# Reading a minibinder interface on a DUF2802 protein

Our target is a DUF2802 domain-containing protein from Mycobacteriaceae, or possibly one domain of it. The site lies mainly along a helical stretch with a hydrophobic middle and polar or charged residues at either end.

Target sequence: MDRKTRTDNADAERELANMADGVILTRALAGVAEVQVWKLETLSAAGDDIDDHERVEASAELTMSLCTYSKQVKQMVDSGQSLADIAHLTGLEVDELRLAVSYAP

The starting minibinder, 89 residues long: SKLEDFLEEYEEDGKVVIVDKDTGEKVAAKPEEAKELLDYFESIIKEGRVSVEKIERVAELAKKAADSESDALNLAGIALRTLYNAYLQ

Predicted starting complex, target first:
């Protein structure tokens, strides 16, 4: 194995790790946004005076976060990774990753 | 990147106030628990990798440091955005 091939393999491995970490982080951020939306909906249902602007902003943040997460998963698929490979690298379930890909533009 | 590029902290009224530099969001946290959380952030950034287990630990530490469920959620969001920015920006 020559020097160029070893360097290219290291670069590829680093890029893959970065993409996997991005999937993990964007999924976690989407989870926080989901809990925030659920919290505001629960308070509104209990009769609390929740500002409509606050509810709209939380919903928009959730939509954006899910879109970002889905794009991160799609990027790994587009790089040649199977859903099983992505599940292994990220620790996420294949069924969840399949759903994420279905949302991606 | 260093933690201080993304977060500020200062003491106020016996609490540590953690500030997200990108959004300006602030959460007051218990001093010892805030130190534990910030030390863990530094270790993750230094290590250069994340995992589901580390993310769960961050959420756990945020819940421990916060005075309410609402503050815990906000603090976890700040922590995760910090890691995202450090790794993907």
């Amino acid at each position: 194995m020559d020097r160029k091939t070893r360097t290219d393999n290291a670069d590829a491995e680093r890029e893959l790790a970065n993409m996997a970490d991005g999937v993990i982080l964007t999924r976690a951020l989407a989870g926080v946004a989901e809990v925030q939306v659920w919290k505001l909906e629960t308070l509104s249902a209990a009769g609390d005076d929740i500002d409509d602007h606050e509810r709209v902003e939380a919903s928009a943040e959730l939509t954006m976060s899910l879109c970002t997460y889905s794009k991160q998963v799609k990027q790994m698929v587009d790089s040649g990774q199977s859903l099983a490979d992505i599940a292994h690298l990220t620790g996420l379930e294949v069924d969840e990753l399949r759903l994420a890909v279905s949302y991606a533009p | 990147s260093k933690l201080e590029d993304f977060l500020e902290e200062y003491e106020e009224d016996g609490k540590v106030v953690i500030v997200d530099k990108d959004t300006g969001e602030k959460v007051a946290a218990k001093p010892e628990e805030a130190k534990e959380l910030l030390d863990y952030f530094e270790s993750i950034i230094k290590e250069g990798r994340v995992s589901v287990e580390k993310i769960e630990r961050v959420a756990e530490l945020a819940k421990k440091a916060a005075d309410s469920e609402s503050d815990a959620l906000n603090l976890a969001g700040i922590a995760l955005r910090t890691l995202y920015n450090a790794y993907l920006q």

Every structure and binding outcome you will meet here was computed by a predictive model, and none was measured. A script chose the swaps, and each variant was compared with the current lead, meaning the best design so far.

## The third helix and the loop beside target D21

Let's begin in the binder's third helix with Y84->V. The tyrosine had rested against target L25, T26 and L29. This variant ranked worse. Valine kept only L25, so the lost reach probably mattered. Elsewhere, binder R49 lost target A17 and binder L88 lost target G22, while binder R81 gained a salt bridge to target E61 and binder Y87 met target D21.

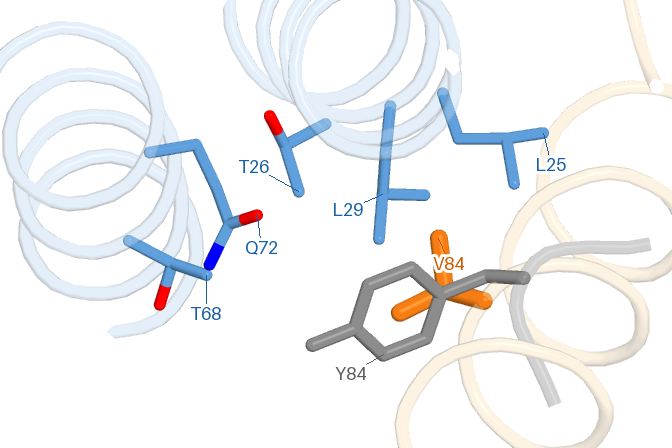
Y84->V beside target L25, T26, L29, T68 and Q72, with the old side chain gray, the new one orange and target residues blue. In every panel, a dashed line is a polar contact in that particular model; only those that persist from model to model count as bonds in the text.

In a binder loop, R49->K replaced an arginine that lay against target A17 and formed a salt bridge with target D21. Predicted affinity was far lower. Lysine only grazed D21, which suggests that positive charge could not stand in for arginine's length and broad guanidinium group.

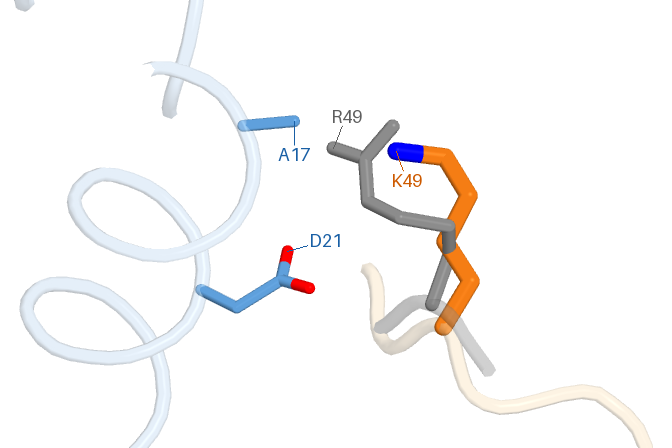
R49->K with target A17 and D21.

Back on the third helix, L73->K changed a leucine nestled among target V32, V35 and Q36. The result was a predicted loss. Lysine retained V35 alone, and its charged tip was presumably a poor partner for the valines.

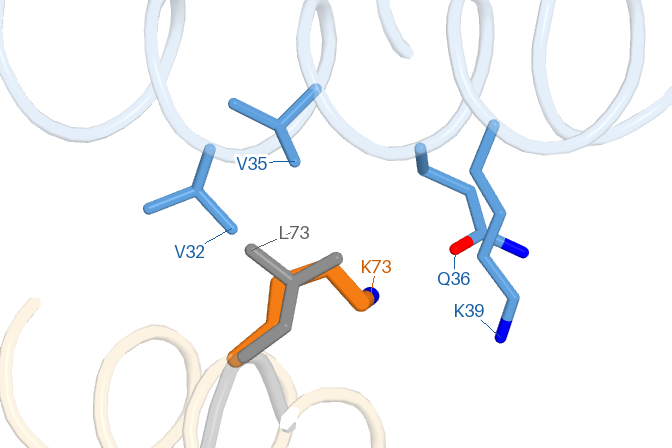
L73->K beside target V32, V35, Q36 and K39.

L73->P put proline against that same patch. It ranked far worse, and the model could not place the binder with confidence. Proline lacks the backbone hydrogen that a helix uses for bonding, so it may have distorted this one.

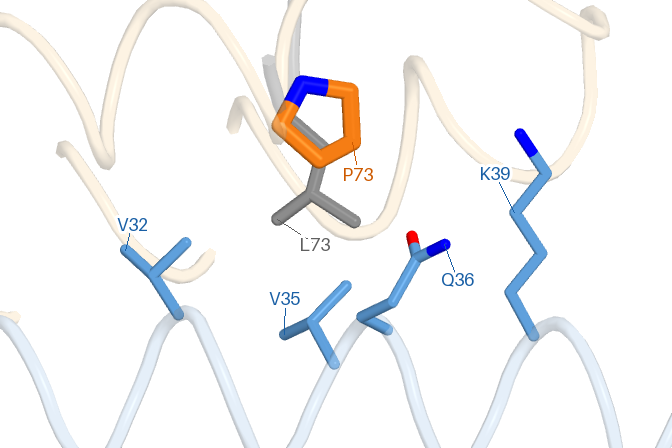
L73->P with target V32, V35, Q36 and K39.

What about L73->A, which trimmed that leucine to a methyl group? By the model, the variant was far less likely to bind. Alanine hardly reached target V32 and V35. Since alanine suits helices well, missing hydrophobic bulk was the likelier cause.

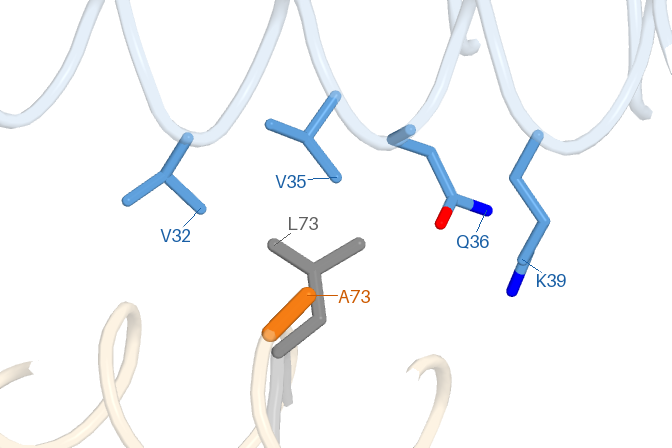
L73->A near target V32, V35, Q36 and K39.

In the loop, V50->G removed a side chain that touched target D21, I24 and L25. This brought a large predicted loss, with no reliable arrangement of the complex. Glycine may have both cost the hydrophobic contact and loosened the loop carrying binder R49.

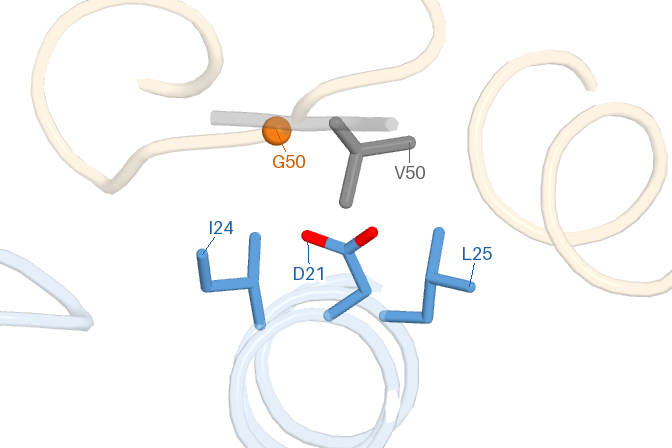
V50->G with target D21, I24 and L25.

Next door, R49->H offered a ring in place of the arginine that met target A17 and D21. It was inferior by the score. Histidine made only glancing contact with D21, probably because it is shorter and mostly uncharged at neutral pH.

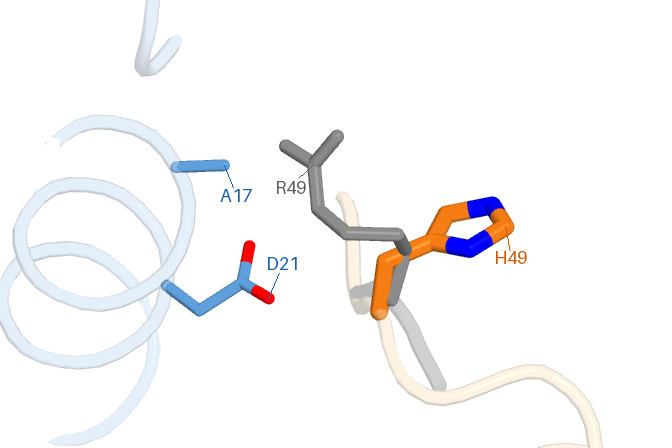
R49->H beside target A17 and D21.

## Around target G22, D21 and V35

Near the binder's C-terminus, L88->F enlarged a third-helix residue that sat against target G22. The ranking was about the same. Phenylalanine covered target N18, D21 and G22, so here a wider footprint brought no predicted benefit.

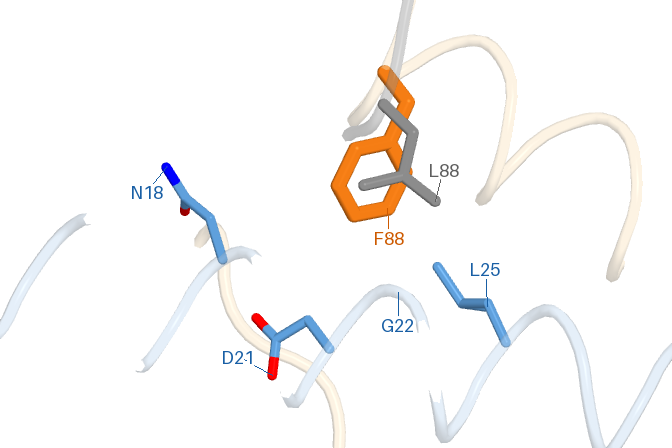
L88->F with target N18, D21, G22 and L25.

R49->M exchanged the arginine at target A17 and D21 for a flexible, neutral chain. The variant ranked far worse, and its placement on the target was uncertain. Methionine cannot form a salt bridge, which plausibly contributed.

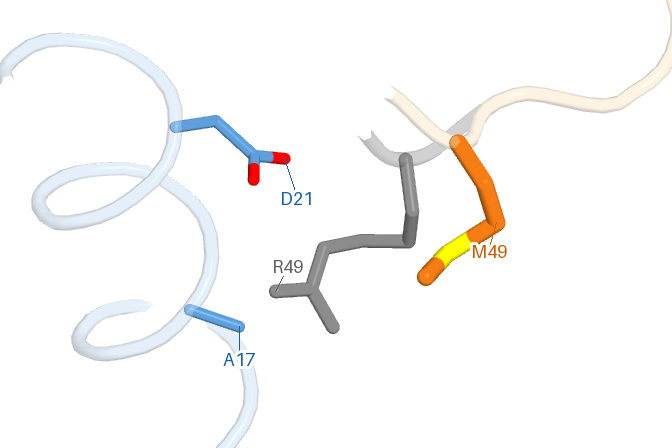
R49->M near target A17 and D21.

R49->W then put a large aromatic group in place of that same salt-bridging arginine. Predicted affinity fell a long way, and no dependable binding geometry emerged. Taken together, the swaps here suggested that target D21 favored arginine's particular combination of charge and shape.

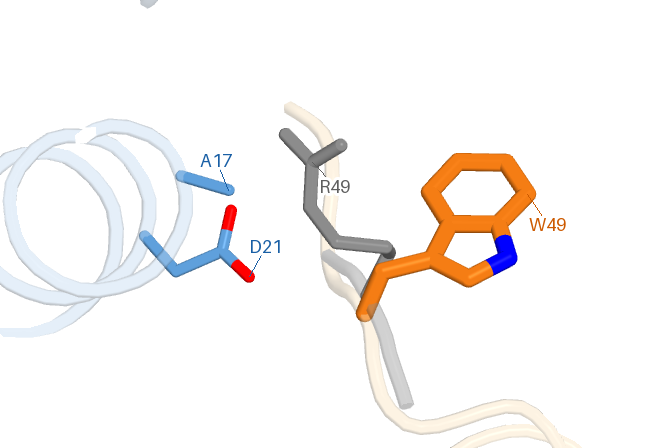
R49->W, laid onto the earlier design's pose, with target A17 and D21.

With L88->G, the side chain over target G22 was removed altogether. Predicted affinity was essentially unchanged, although glycine made no consistent contact. Since neither enlarging nor deleting this side chain mattered, it apparently contributed little.

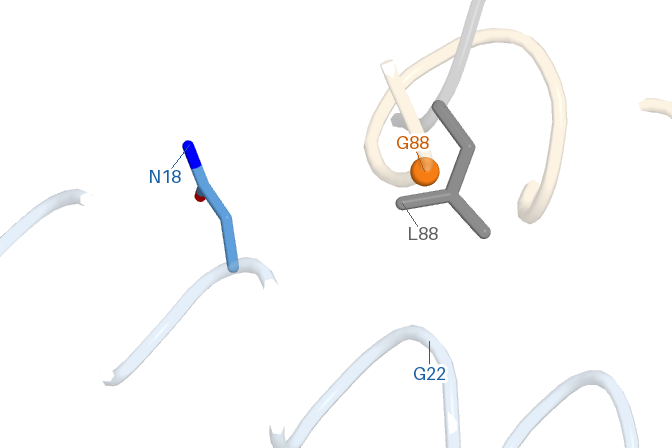
L88->G beside target N18 and G22.

L73->Y brought an aromatic ring to where leucine had met target V32, V35 and Q36. It ranked worse. Despite its size, tyrosine held only V35, so this patch seemed to select for shape as well as bulk. The starting design was still the current lead.

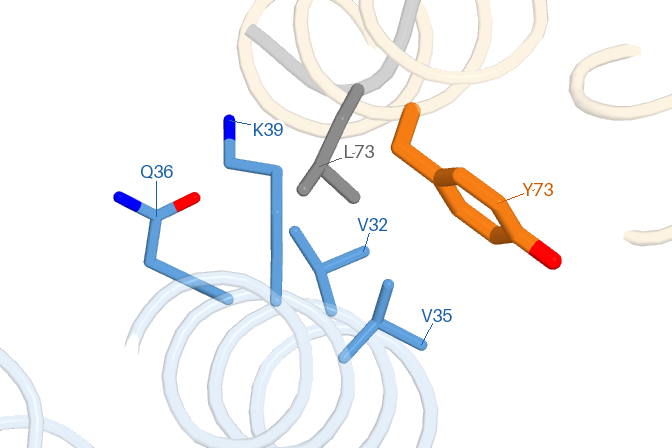
L73->Y with target V32, V35, Q36 and K39.

## The second helix and the first strand

Now we move to the binder's second helix and V52->Q. The valine had only brushed target I24, T90, G91 and L92. This was a predicted gain, and the variant became the current lead. Glutamine hydrogen-bonded to the backbone of target T90 and lay against G91, while binder I55 settled onto target I24 and A28. Backbone groups are often left available where a helix gives way to a loop, which may explain why a longer, polar side chain suited this spot. Q52 was carried forward.

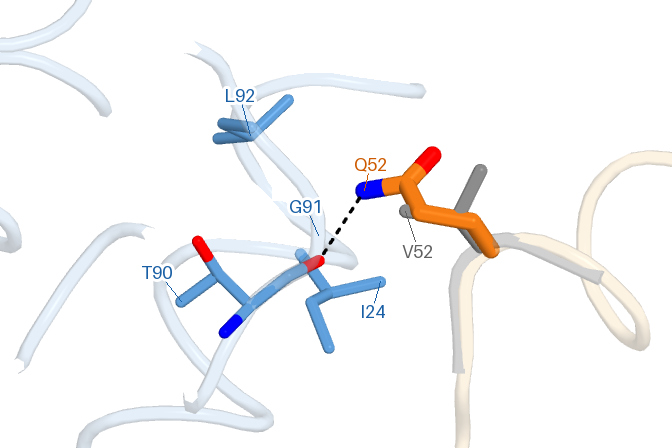
V52->Q near target I24, T90, G91 and L92.

I55->V took one carbon from the isoleucine now touching target I24 and A28. The variant ranked about level with the current lead, so I55 stayed. Valine merely skimmed target I24, L25 and A28, suggesting that close packing here was dispensable.

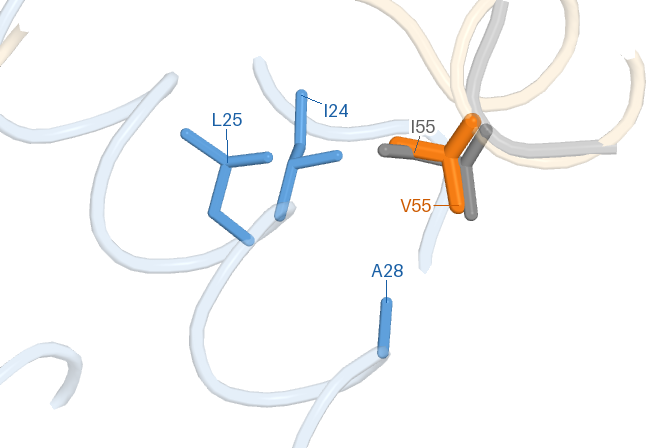
I55->V with target I24, L25 and A28.

In the binder's first strand, E9->I replaced a glutamate that had no lasting contact with the target. By the model, binding was about as likely as before. Isoleucine made no such contact either, as you might expect away from the interface, and it was not kept.

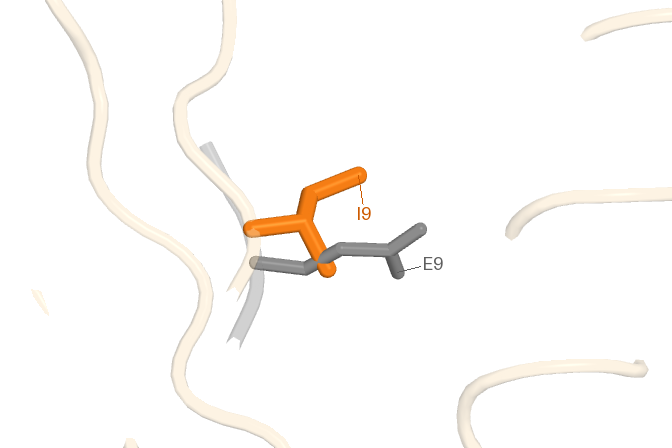
E9->I, with no target residue close enough to be drawn.

## Along the face of the third helix

L80->E introduced an acid where leucine had pressed against target A28 and L29. Predicted affinity was lower. Glutamate still reached both residues, though binder I55 lost target I24. The likely cost was holding a charge against a nonpolar surface, partly away from water.

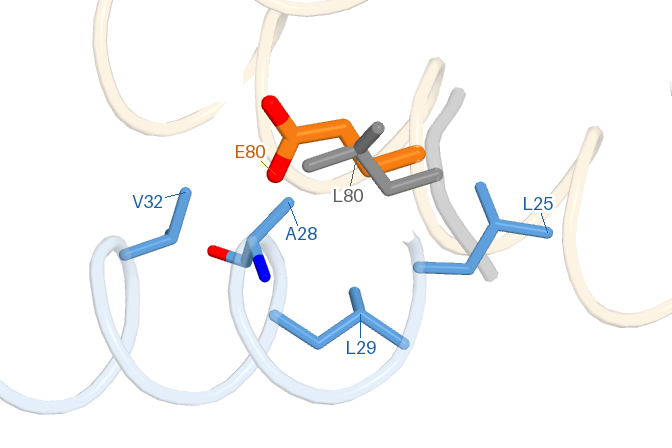
L80->E beside target L25, A28, L29 and V32.

L88->F came up again, now with binder Q52 present and the leucine still over target G22. The ranking hardly moved, and the swap was left behind. Phenylalanine once more spanned target N18, D21 and G22, while binder Y84 lost target L29. This fitted the picture of a tolerant position.

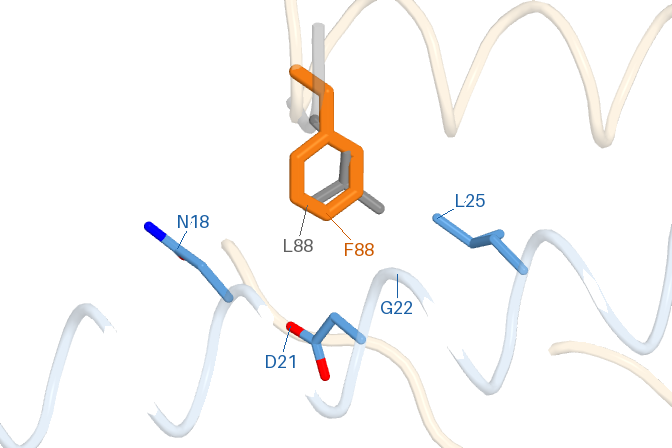
L88->F near target N18, D21, G22 and L25.

N74->T altered an asparagine that had only light contact with target Q36. It was neither superior nor inferior by the score, so N74 remained. Threonine had no persistent partner on the target, and the original contact was probably incidental.

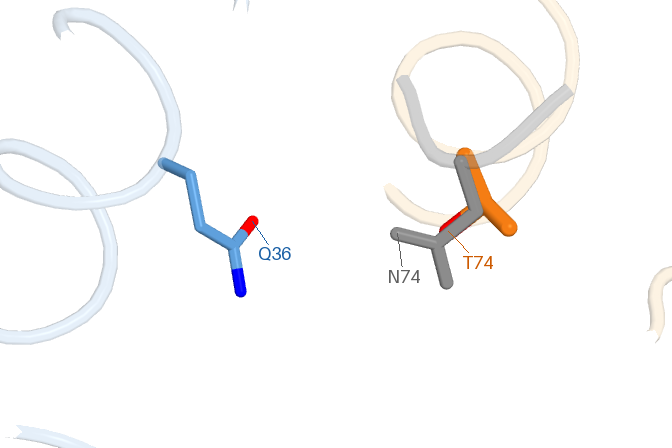
N74->T with target Q36.

Y87->W placed a larger ring system where tyrosine had made no stable contact with the target. The variant ranked better and took over as the current lead. Tryptophan lay against target N18, G22 and L25 and hydrogen-bonded with N18, including its backbone. Glycine leaves an open space on a helix surface, and the broad indole plausibly filled the one at G22 while supplying a hydrogen-bond donor.

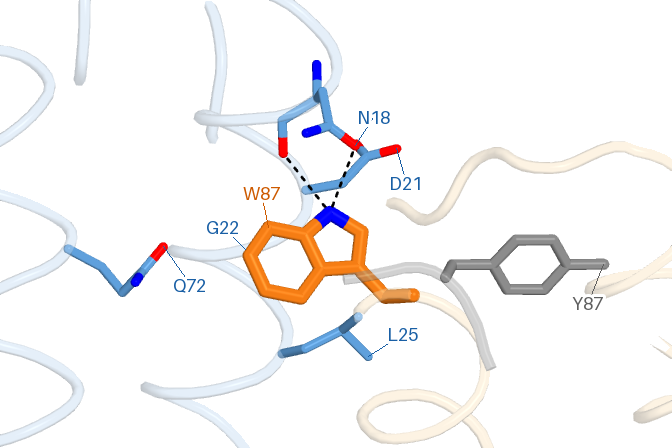
Y87->W beside target N18, D21, G22, L25 and Q72.

## The interface as a whole

The best design overall carried V52->Q and Y87->W. It ranked far better than the start, and its interface was predicted with confidence.

Its sequence: SKLEDFLEEYEEDGKVVIVDKDTGEKVAAKPEEAKELLDYFESIIKEGRVSQEKIERVAELAKKAADSESDALNLAGIALRTLYNAWLQ

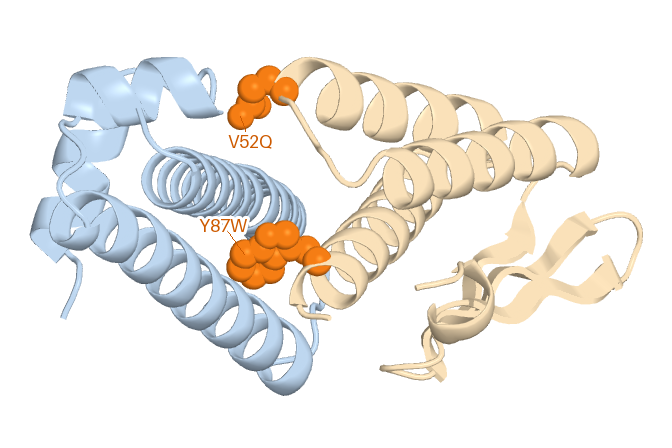
The final complex, with the target pale blue, the binder pale orange and the side chains changed by V52->Q and Y87->W as orange spheres.

So what did this target want from a binder? Along its hydrophobic stripe, the predictions favored well-fitted, largely nonpolar side chains: binder V50 against target I24 and L25, binder L73 against V32 and V35, binder L80 against A28 and L29, and the ring of binder Y84 against T26 and L29. Binder L83 also touched target L25, and binder S70 hydrogen-bonded to target K39, though neither was varied.

Around that stripe, the predictions favored specific partners: arginine at binder position 49 for target D21, glutamine at 52 for the backbone of target T90, and tryptophan at 87 for target N18, G22 and L25. Binder positions 9, 55, 74 and 88 were indifferent to the swaps tried.

As for what to avoid, the predictions argued against replacing binder R49, even with lysine, and against putting a charge at 73 or 80. They also disfavored proline or tyrosine at 73, and cutting back the side chains at 50, 73 or 84.